# Side-chain swaps in a minibinder against an E. coli YhcH/YjgK/YiaL protein

The target is a YhcH/YjgK/YiaL family protein from Escherichia coli, possibly a single domain of it. Its site spans a helical surface, neighbouring strands and several loops.

Target sequence: MFTSKLNEINKFKFIDRDLLAIIDFSRKLIINCQDTGKYDINEDAFIIIADDYTDAPDKKKWEVHEQYIDIQILLSGREYIGFTNSSMVVEENYLNEKDIAFGSIQSNENILLLEPGELAIFYPGEPHRPLCSKGKRELVKKAIVKVHKRVLDK

The starting binder has 90 residues and three helices: MSDEEIIAILDILRKLASAIIFLLQKKINDDDDDDDDSKKEIEKIIDALIKIYLAVIKMRRRLRKRNGDDDDDDDDEEFIREYRRFRRRQ

Nothing here is measured in the lab: the structures and the effect of every swap are computed predictions. Each variant is made from, and compared with, the parent sequence, meaning the best design so far. Swaps always refer to binder positions.

## 1. R61I

R61I is predicted to be deleterious. In binder helix 2, Arg61 only grazes target Tyr39, and isoleucine makes no lasting contact at all. So faint a contact hardly explains the result, though a branched, hydrophobic side chain may be a poor fit here. The parent sequence stays.

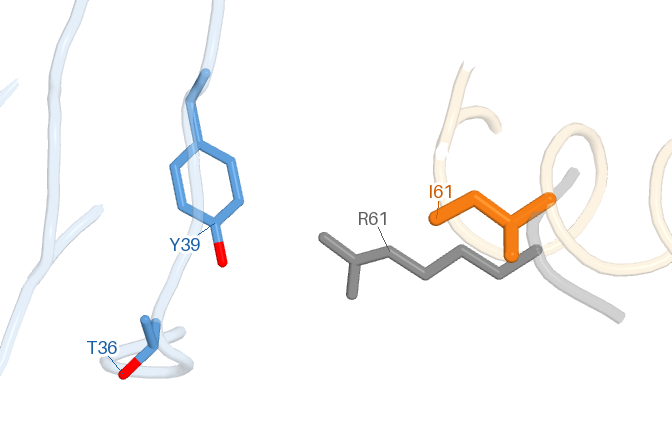
R61I beside target Thr36 and Tyr39, with the old side chain in gray, the new one in orange and target residues in blue. Here and below, any dashes link polar atoms that lie close in one sampled model; the text goes by what most predictions agree on, which may be fewer bonds.

## 2. R14L + E43R

This pair is predicted to be neutral. In binder helix 1, Arg14 brushes target Asp40, while Glu43 in helix 2 forms a salt bridge with target Lys28. Neither replacement keeps a stable contact. Since even a charge reversal is tolerated, the bridge probably contributes little. Neither swap is kept.

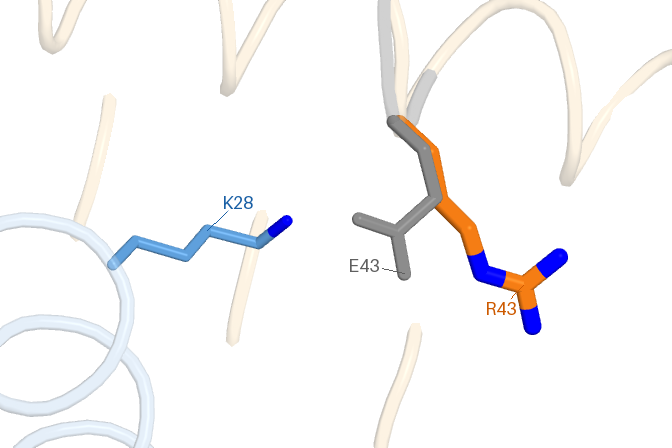
E43R near target Lys28.

## 3. S18M + Q25F

The predicted effect is strongly deleterious. Both swaps lie in binder helix 1. Ser18 hydrogen bonds to the backbone of target Ile41, whereas methionine instead rests on target Phe25. Binder Gln25 lies against target Ala21 and Asp24, and phenylalanine also reaches target Phe25 and Lys28.

Elsewhere, binder Tyr53 loses target Leu29, and binder Tyr83 loses target Ile48. The added bulk may displace the binder, but the blame cannot be divided between the swaps. Both are dropped.

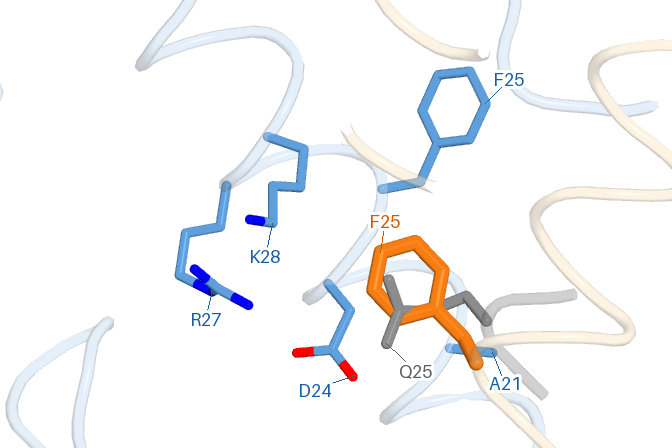
Q25F among target Ala21, Asp24, Phe25 and Lys28.

## 4. N29Y + I46F

Together these swaps are predicted to be deleterious. Asn29 in binder helix 1 skims target Asn10, Arg17, Leu20 and Ala21, and tyrosine settles against Arg17 and Leu20. In helix 2, phenylalanine keeps Ile46's contact with target Lys28. Binder Gln25 also gains a hydrogen bond to the backbone of target Ala21. These contacts do not explain the setback, and the variant is discarded.

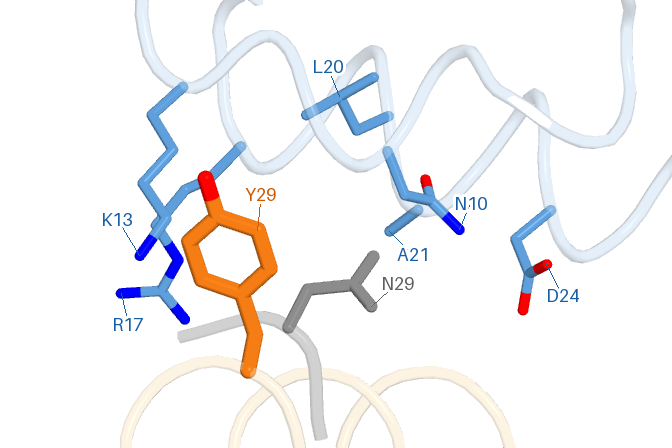
N29Y near target Asn10, Arg17, Leu20 and Ala21.

## 5. N29F + Q90G

N29F + Q90G is predicted to be neutral. Phenylalanine replaces Asn29's glancing contacts with packing against target Asn10, Leu20, Ala21 and Asp24. At the binder's C-terminus, glycine gives up Gln90's contacts with target Lys61 and Phe102, while binder Arg89 picks up target Lys59. Gains and losses may cancel, or each may matter little. The parent sequence is retained.

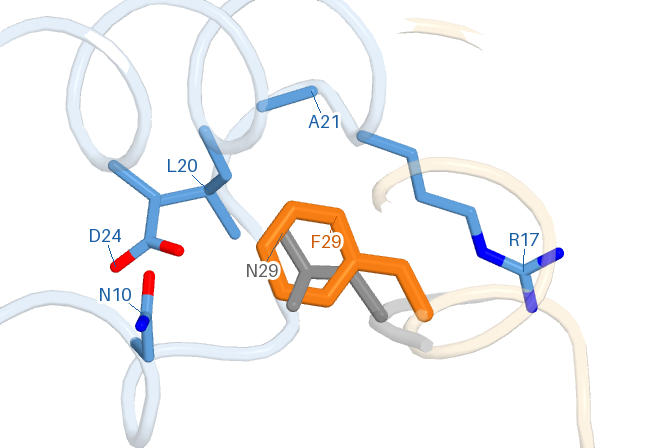
N29F beside target Asn10, Leu20, Ala21 and Asp24.

## 6. S18Y + R84H

This variant is predicted to be deleterious. Tyrosine trades Ser18's hydrogen bond to the target Ile41 backbone for one to target Asn42, and lies against both residues. In binder helix 3, histidine preserves Arg84's hydrogen bond to the target Asp51 backbone and adds contact with Asp52.

Binder Gln25 gains target Phe25, but binder Ile57 leaves target Tyr39 and the Glu43 salt bridge opens. Losing serine is again a plausible cause, though it is not tested alone here. Neither swap carries forward.

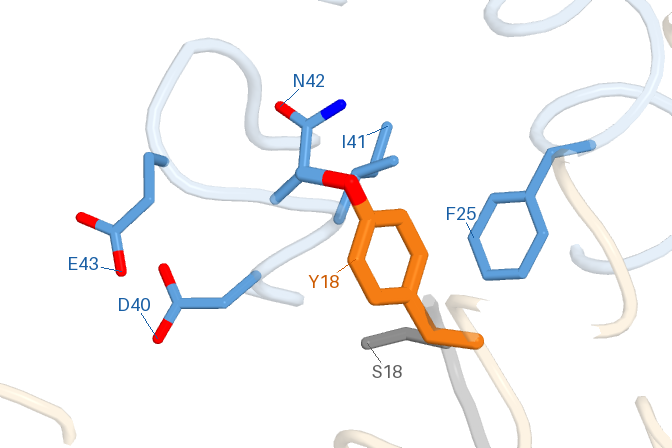
S18Y beside target Phe25, Ile41 and Asn42.

## 7. R61N

The prediction for R61N is neutral. Like isoleucine, asparagine loses the binder's light touch on target Tyr39 at this position, so that loss is unlikely to explain the cost of R61I. Position 61 may simply prefer a polar side chain. Binder Tyr83 also lets go of target Ile48 without evident penalty. Arg61 stays.

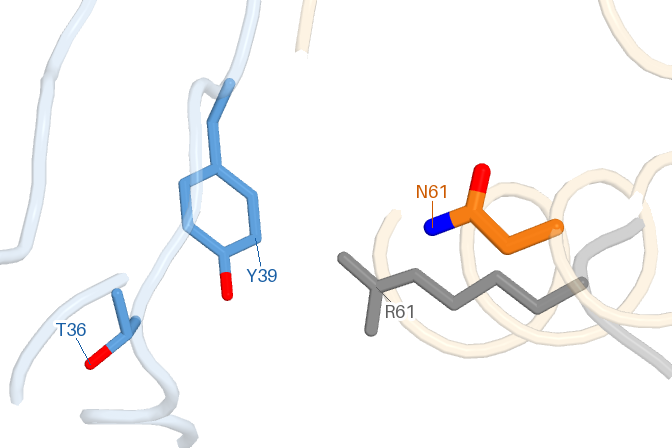
R61N near target Thr36 and Tyr39.

## 8. Q25T

Q25T is predicted to be neutral. The shorter threonine still meets target Ala21 and Asp24, so glutamine's length seems unnecessary. Binder Lys26 gains contact with target Ala21, and the salt bridge from binder Glu43 to target Lys28 disappears, again at no apparent cost. The swap is not adopted.

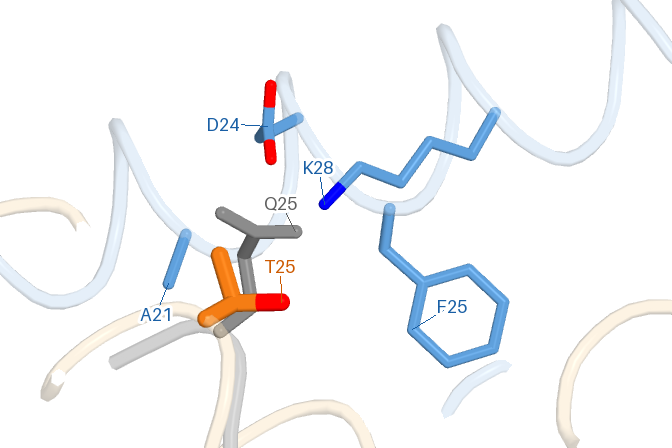
Q25T with target Ala21, Asp24, Phe25 and Lys28.

## 9. F22V + F86W

This combination is predicted to be strongly deleterious. In the parent sequence, Phe22 of helix 1 covers target Ala21 and Ile22, and Phe86 of helix 3 sits among target Tyr94, Lys98, Ile100 and Phe102. The variant cannot be placed reliably on the target, so its contacts are unknown. Valine may underfill its patch and is a poor helix former, while tryptophan may be too large. Both swaps are dropped.

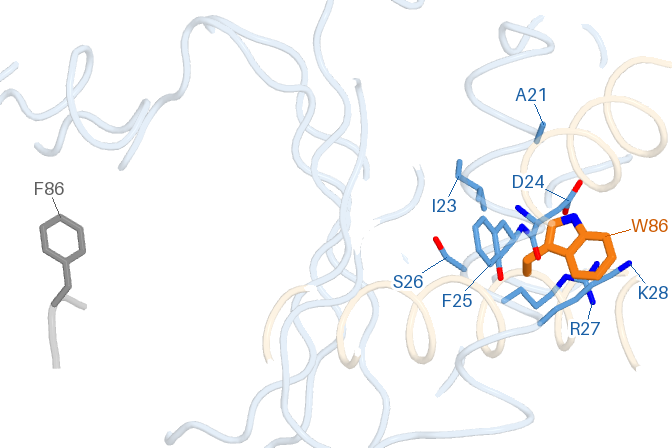
F86W with the variant laid onto the parent's pose, shown with target Ala21 and Ile23 through Lys28.

## 10. L54Q + I57L

A strongly deleterious effect is predicted for these helix 2 swaps. Binder Leu54 nestles among target Leu29, Asn32, Cys33 and Tyr39, but glutamine retains only Leu29 and Asn32. Leucine at 57 keeps isoleucine's contact with Tyr39, and binder Tyr83 loses target Ile48. Placing a polar amide in a largely hydrophobic patch is the likelier problem, although the swaps are not separated. The parent sequence stands.

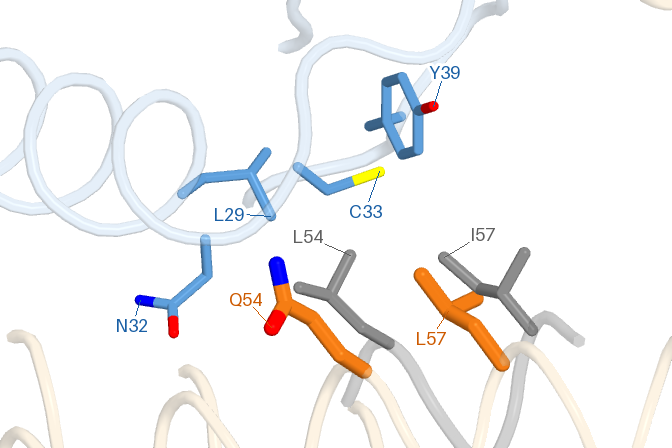
L54Q + I57L against target Leu29, Asn32, Cys33 and Tyr39.

## 11. I21P + E43I

I21P + E43I is predicted to be strongly deleterious. The parent's Ile21 leans on target Phe25 and its Glu43 pairs with target Lys28, but the variant has no dependable modelled position. Because the salt bridge has been lost harmlessly before, suspicion falls on proline, which lacks a backbone NH and could disrupt binder helix 1. The variant is set aside.

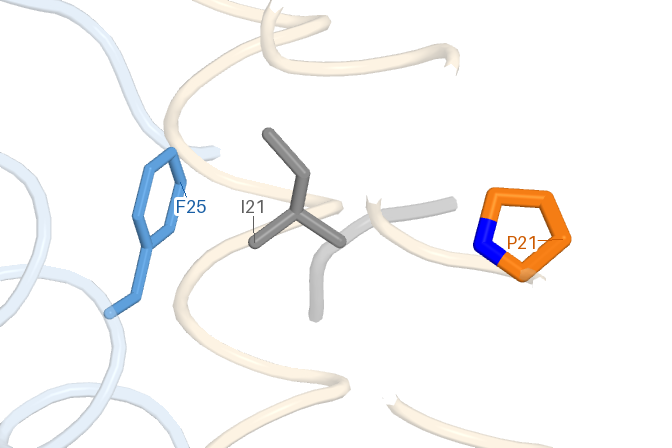
I21P near target Phe25, with the variant laid onto the parent's pose.

## 12. F79Y

F79Y is predicted to be beneficial. In binder helix 3, Phe79 lies against target Lys38 and Ile48. Tyrosine keeps both and extends to target Phe46, while binder Lys26 gains target Ala21. No hydrogen bond appears for the new hydroxyl, so the benefit may come from fuller coverage of the target's strands. This variant becomes the parent sequence.

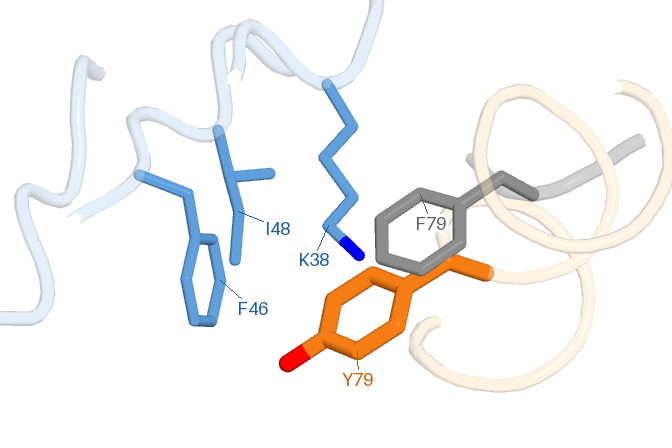
F79Y against target Lys38, Phe46 and Ile48.

## 13. S18E

On its own, S18E is predicted to be strongly deleterious. In the new parent sequence, Ser18 touches target Phe25 and Ile41 and hydrogen bonds to the Ile41 backbone. Glutamate keeps only the packing on Ile41. Binder Ile50 and Leu54 both lose target Leu29, although binder Asp30 gains packing on target Arg17.

This single swap suggests that the spot needs a small hydroxyl side chain, with a long, charged one loosening the neighbouring helix as well. Ser18 is kept.

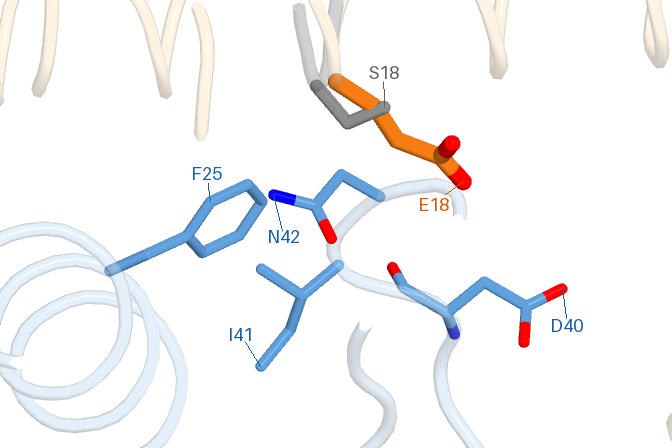
S18E beside target Phe25, Asp40, Ile41 and Asn42.

## 14. F86M + Q90N

The pair is predicted to be neutral. Methionine keeps Phe86's contacts with target Tyr94, Lys98 and Phe102, loses Ile100, and hydrogen bonds through its backbone to target Lys61. Asparagine drops Gln90's contacts with target Lys61 and Phe102.

Binder Arg89 now lies against target Lys59, with a hydrogen bond between their backbones, while binder Arg85 comes near the like-charged target Lys98. An aromatic ring at 86 appears optional. Neither swap is taken up.

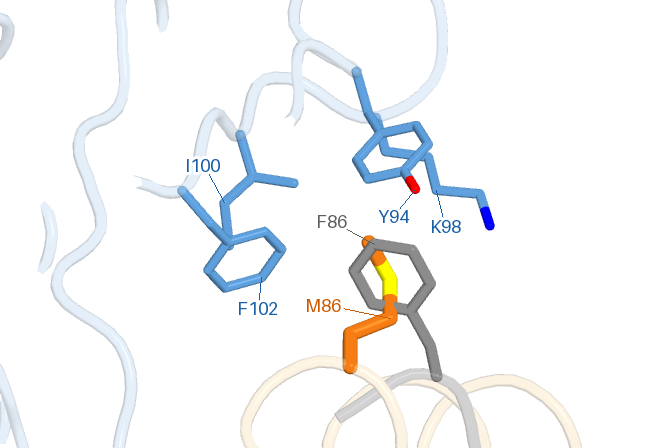
F86M among target Tyr94, Lys98, Ile100 and Phe102.

## 15. S18E + R89N

These swaps are predicted to be deleterious. Glutamate again forfeits Ser18's hydrogen bond and its contact with target Phe25, keeping only packing on Ile41. Binder Leu54 loses target Leu29 and binder Lys26 loses target Ala21, while binder Asp30 gains packing on target Arg17.

Position 89, in the binder's tail, has no persistent contact before or after, so the contacts do not explain why the penalty is milder than for S18E alone. The parent sequence is unchanged.

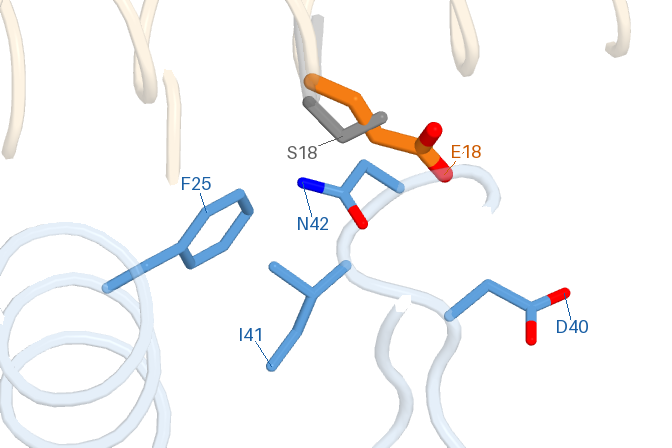
S18E in this variant, with target Phe25, Asp40, Ile41 and Asn42.

## 16. I80L

For I80L, the predicted effect is neutral. Ile80 in binder helix 3 rests on target Gly37 and Ile48, whereas leucine moves to Thr36. Binder Asp30 gains packing on target Arg17, and binder Asn29 loses a backbone hydrogen bond to it. Either hydrophobic shape seems acceptable at 80, and isoleucine remains.

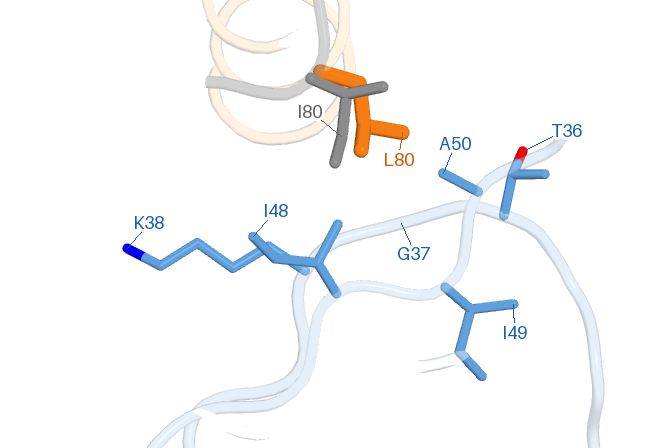
I80L near target Thr36, Gly37 and Ile48.

## 17. F22L + F86M

F22L + F86M is predicted to be beneficial. Binder Phe22 contacts target Asp18, Ala21 and Ile22. Leucine gives up Asp18 but reaches target Phe25 and Ile41, a more hydrophobic set of partners. Methionine at 86 again loses target Ile100, keeps Tyr94, Lys98 and Phe102, and adds the backbone hydrogen bond to Lys61.

Binder Arg14 and Arg89 gain hydrogen bonds to the backbones of target Asp40 and Lys59, respectively, and binder Arg84 meets target Asp52. Meanwhile, binder Tyr79 loses target Lys38, and binder Asn29 loses its bond to target Arg17. The neutral result for F86M + Q90N hints that leucine matters, but neither swap is tested alone. Both are kept.

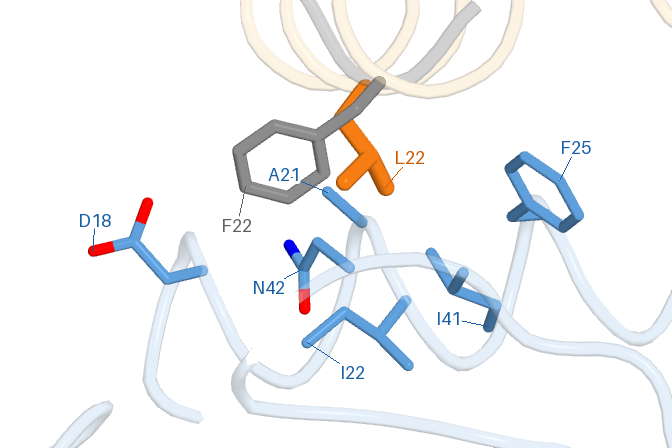
F22L among target Asp18, Ala21, Ile22, Phe25 and Ile41.

## The final design

The best design carries F22L + F79Y + F86M. It is predicted to improve on the start, and its interface is modelled with confidence.

Final sequence: MSDEEIIAILDILRKLASAIILLLQKKINDDDDDDDDSKKEIEKIIDALIKIYLAVIKMRRRLRKRNGDDDDDDDDEEYIREYRRMRRRQ

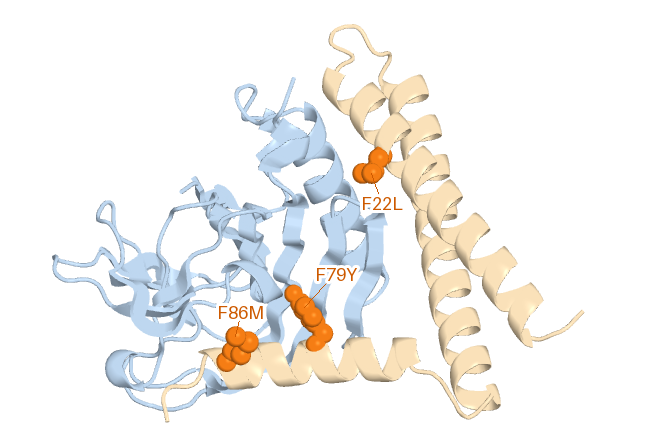
The final complex, with the target in pale blue, the binder in pale orange and the changed side chains as orange spheres.

## What this target wants from a binder

The predictions favor close hydrophobic packing around target Ile22, Phe25, Leu29, Tyr39 and Ile41. Binder Ile21 and Leu22 supply it from helix 1, and Ile50, Tyr53, Leu54 and Ile57 from helix 2. Beside them, position 18 does best as serine, bonded to the target Ile41 backbone. Every variant with a larger residue there loses that bond and fares worse.

On helix 3, the predictions favor tyrosine at 79, against target Phe46 and Ile48. Position 80 accepts isoleucine or leucine, and 86 accepts phenylalanine or methionine against target Tyr94, Lys98 and Phe102. Binder positions 14, 43 and 90 appear forgiving, and polar residues suit 25 and 61.

The predictions argue against glutamate at 18 and isoleucine at 61. On the weaker evidence of paired swaps, they also discourage proline at 21, a polar residue at 54, and shrinking 22 to valine while enlarging 86 to tryptophan. Extra aromatic bulk at 18, 25 or 29 adds contacts, yet no variant carrying it is predicted to be beneficial.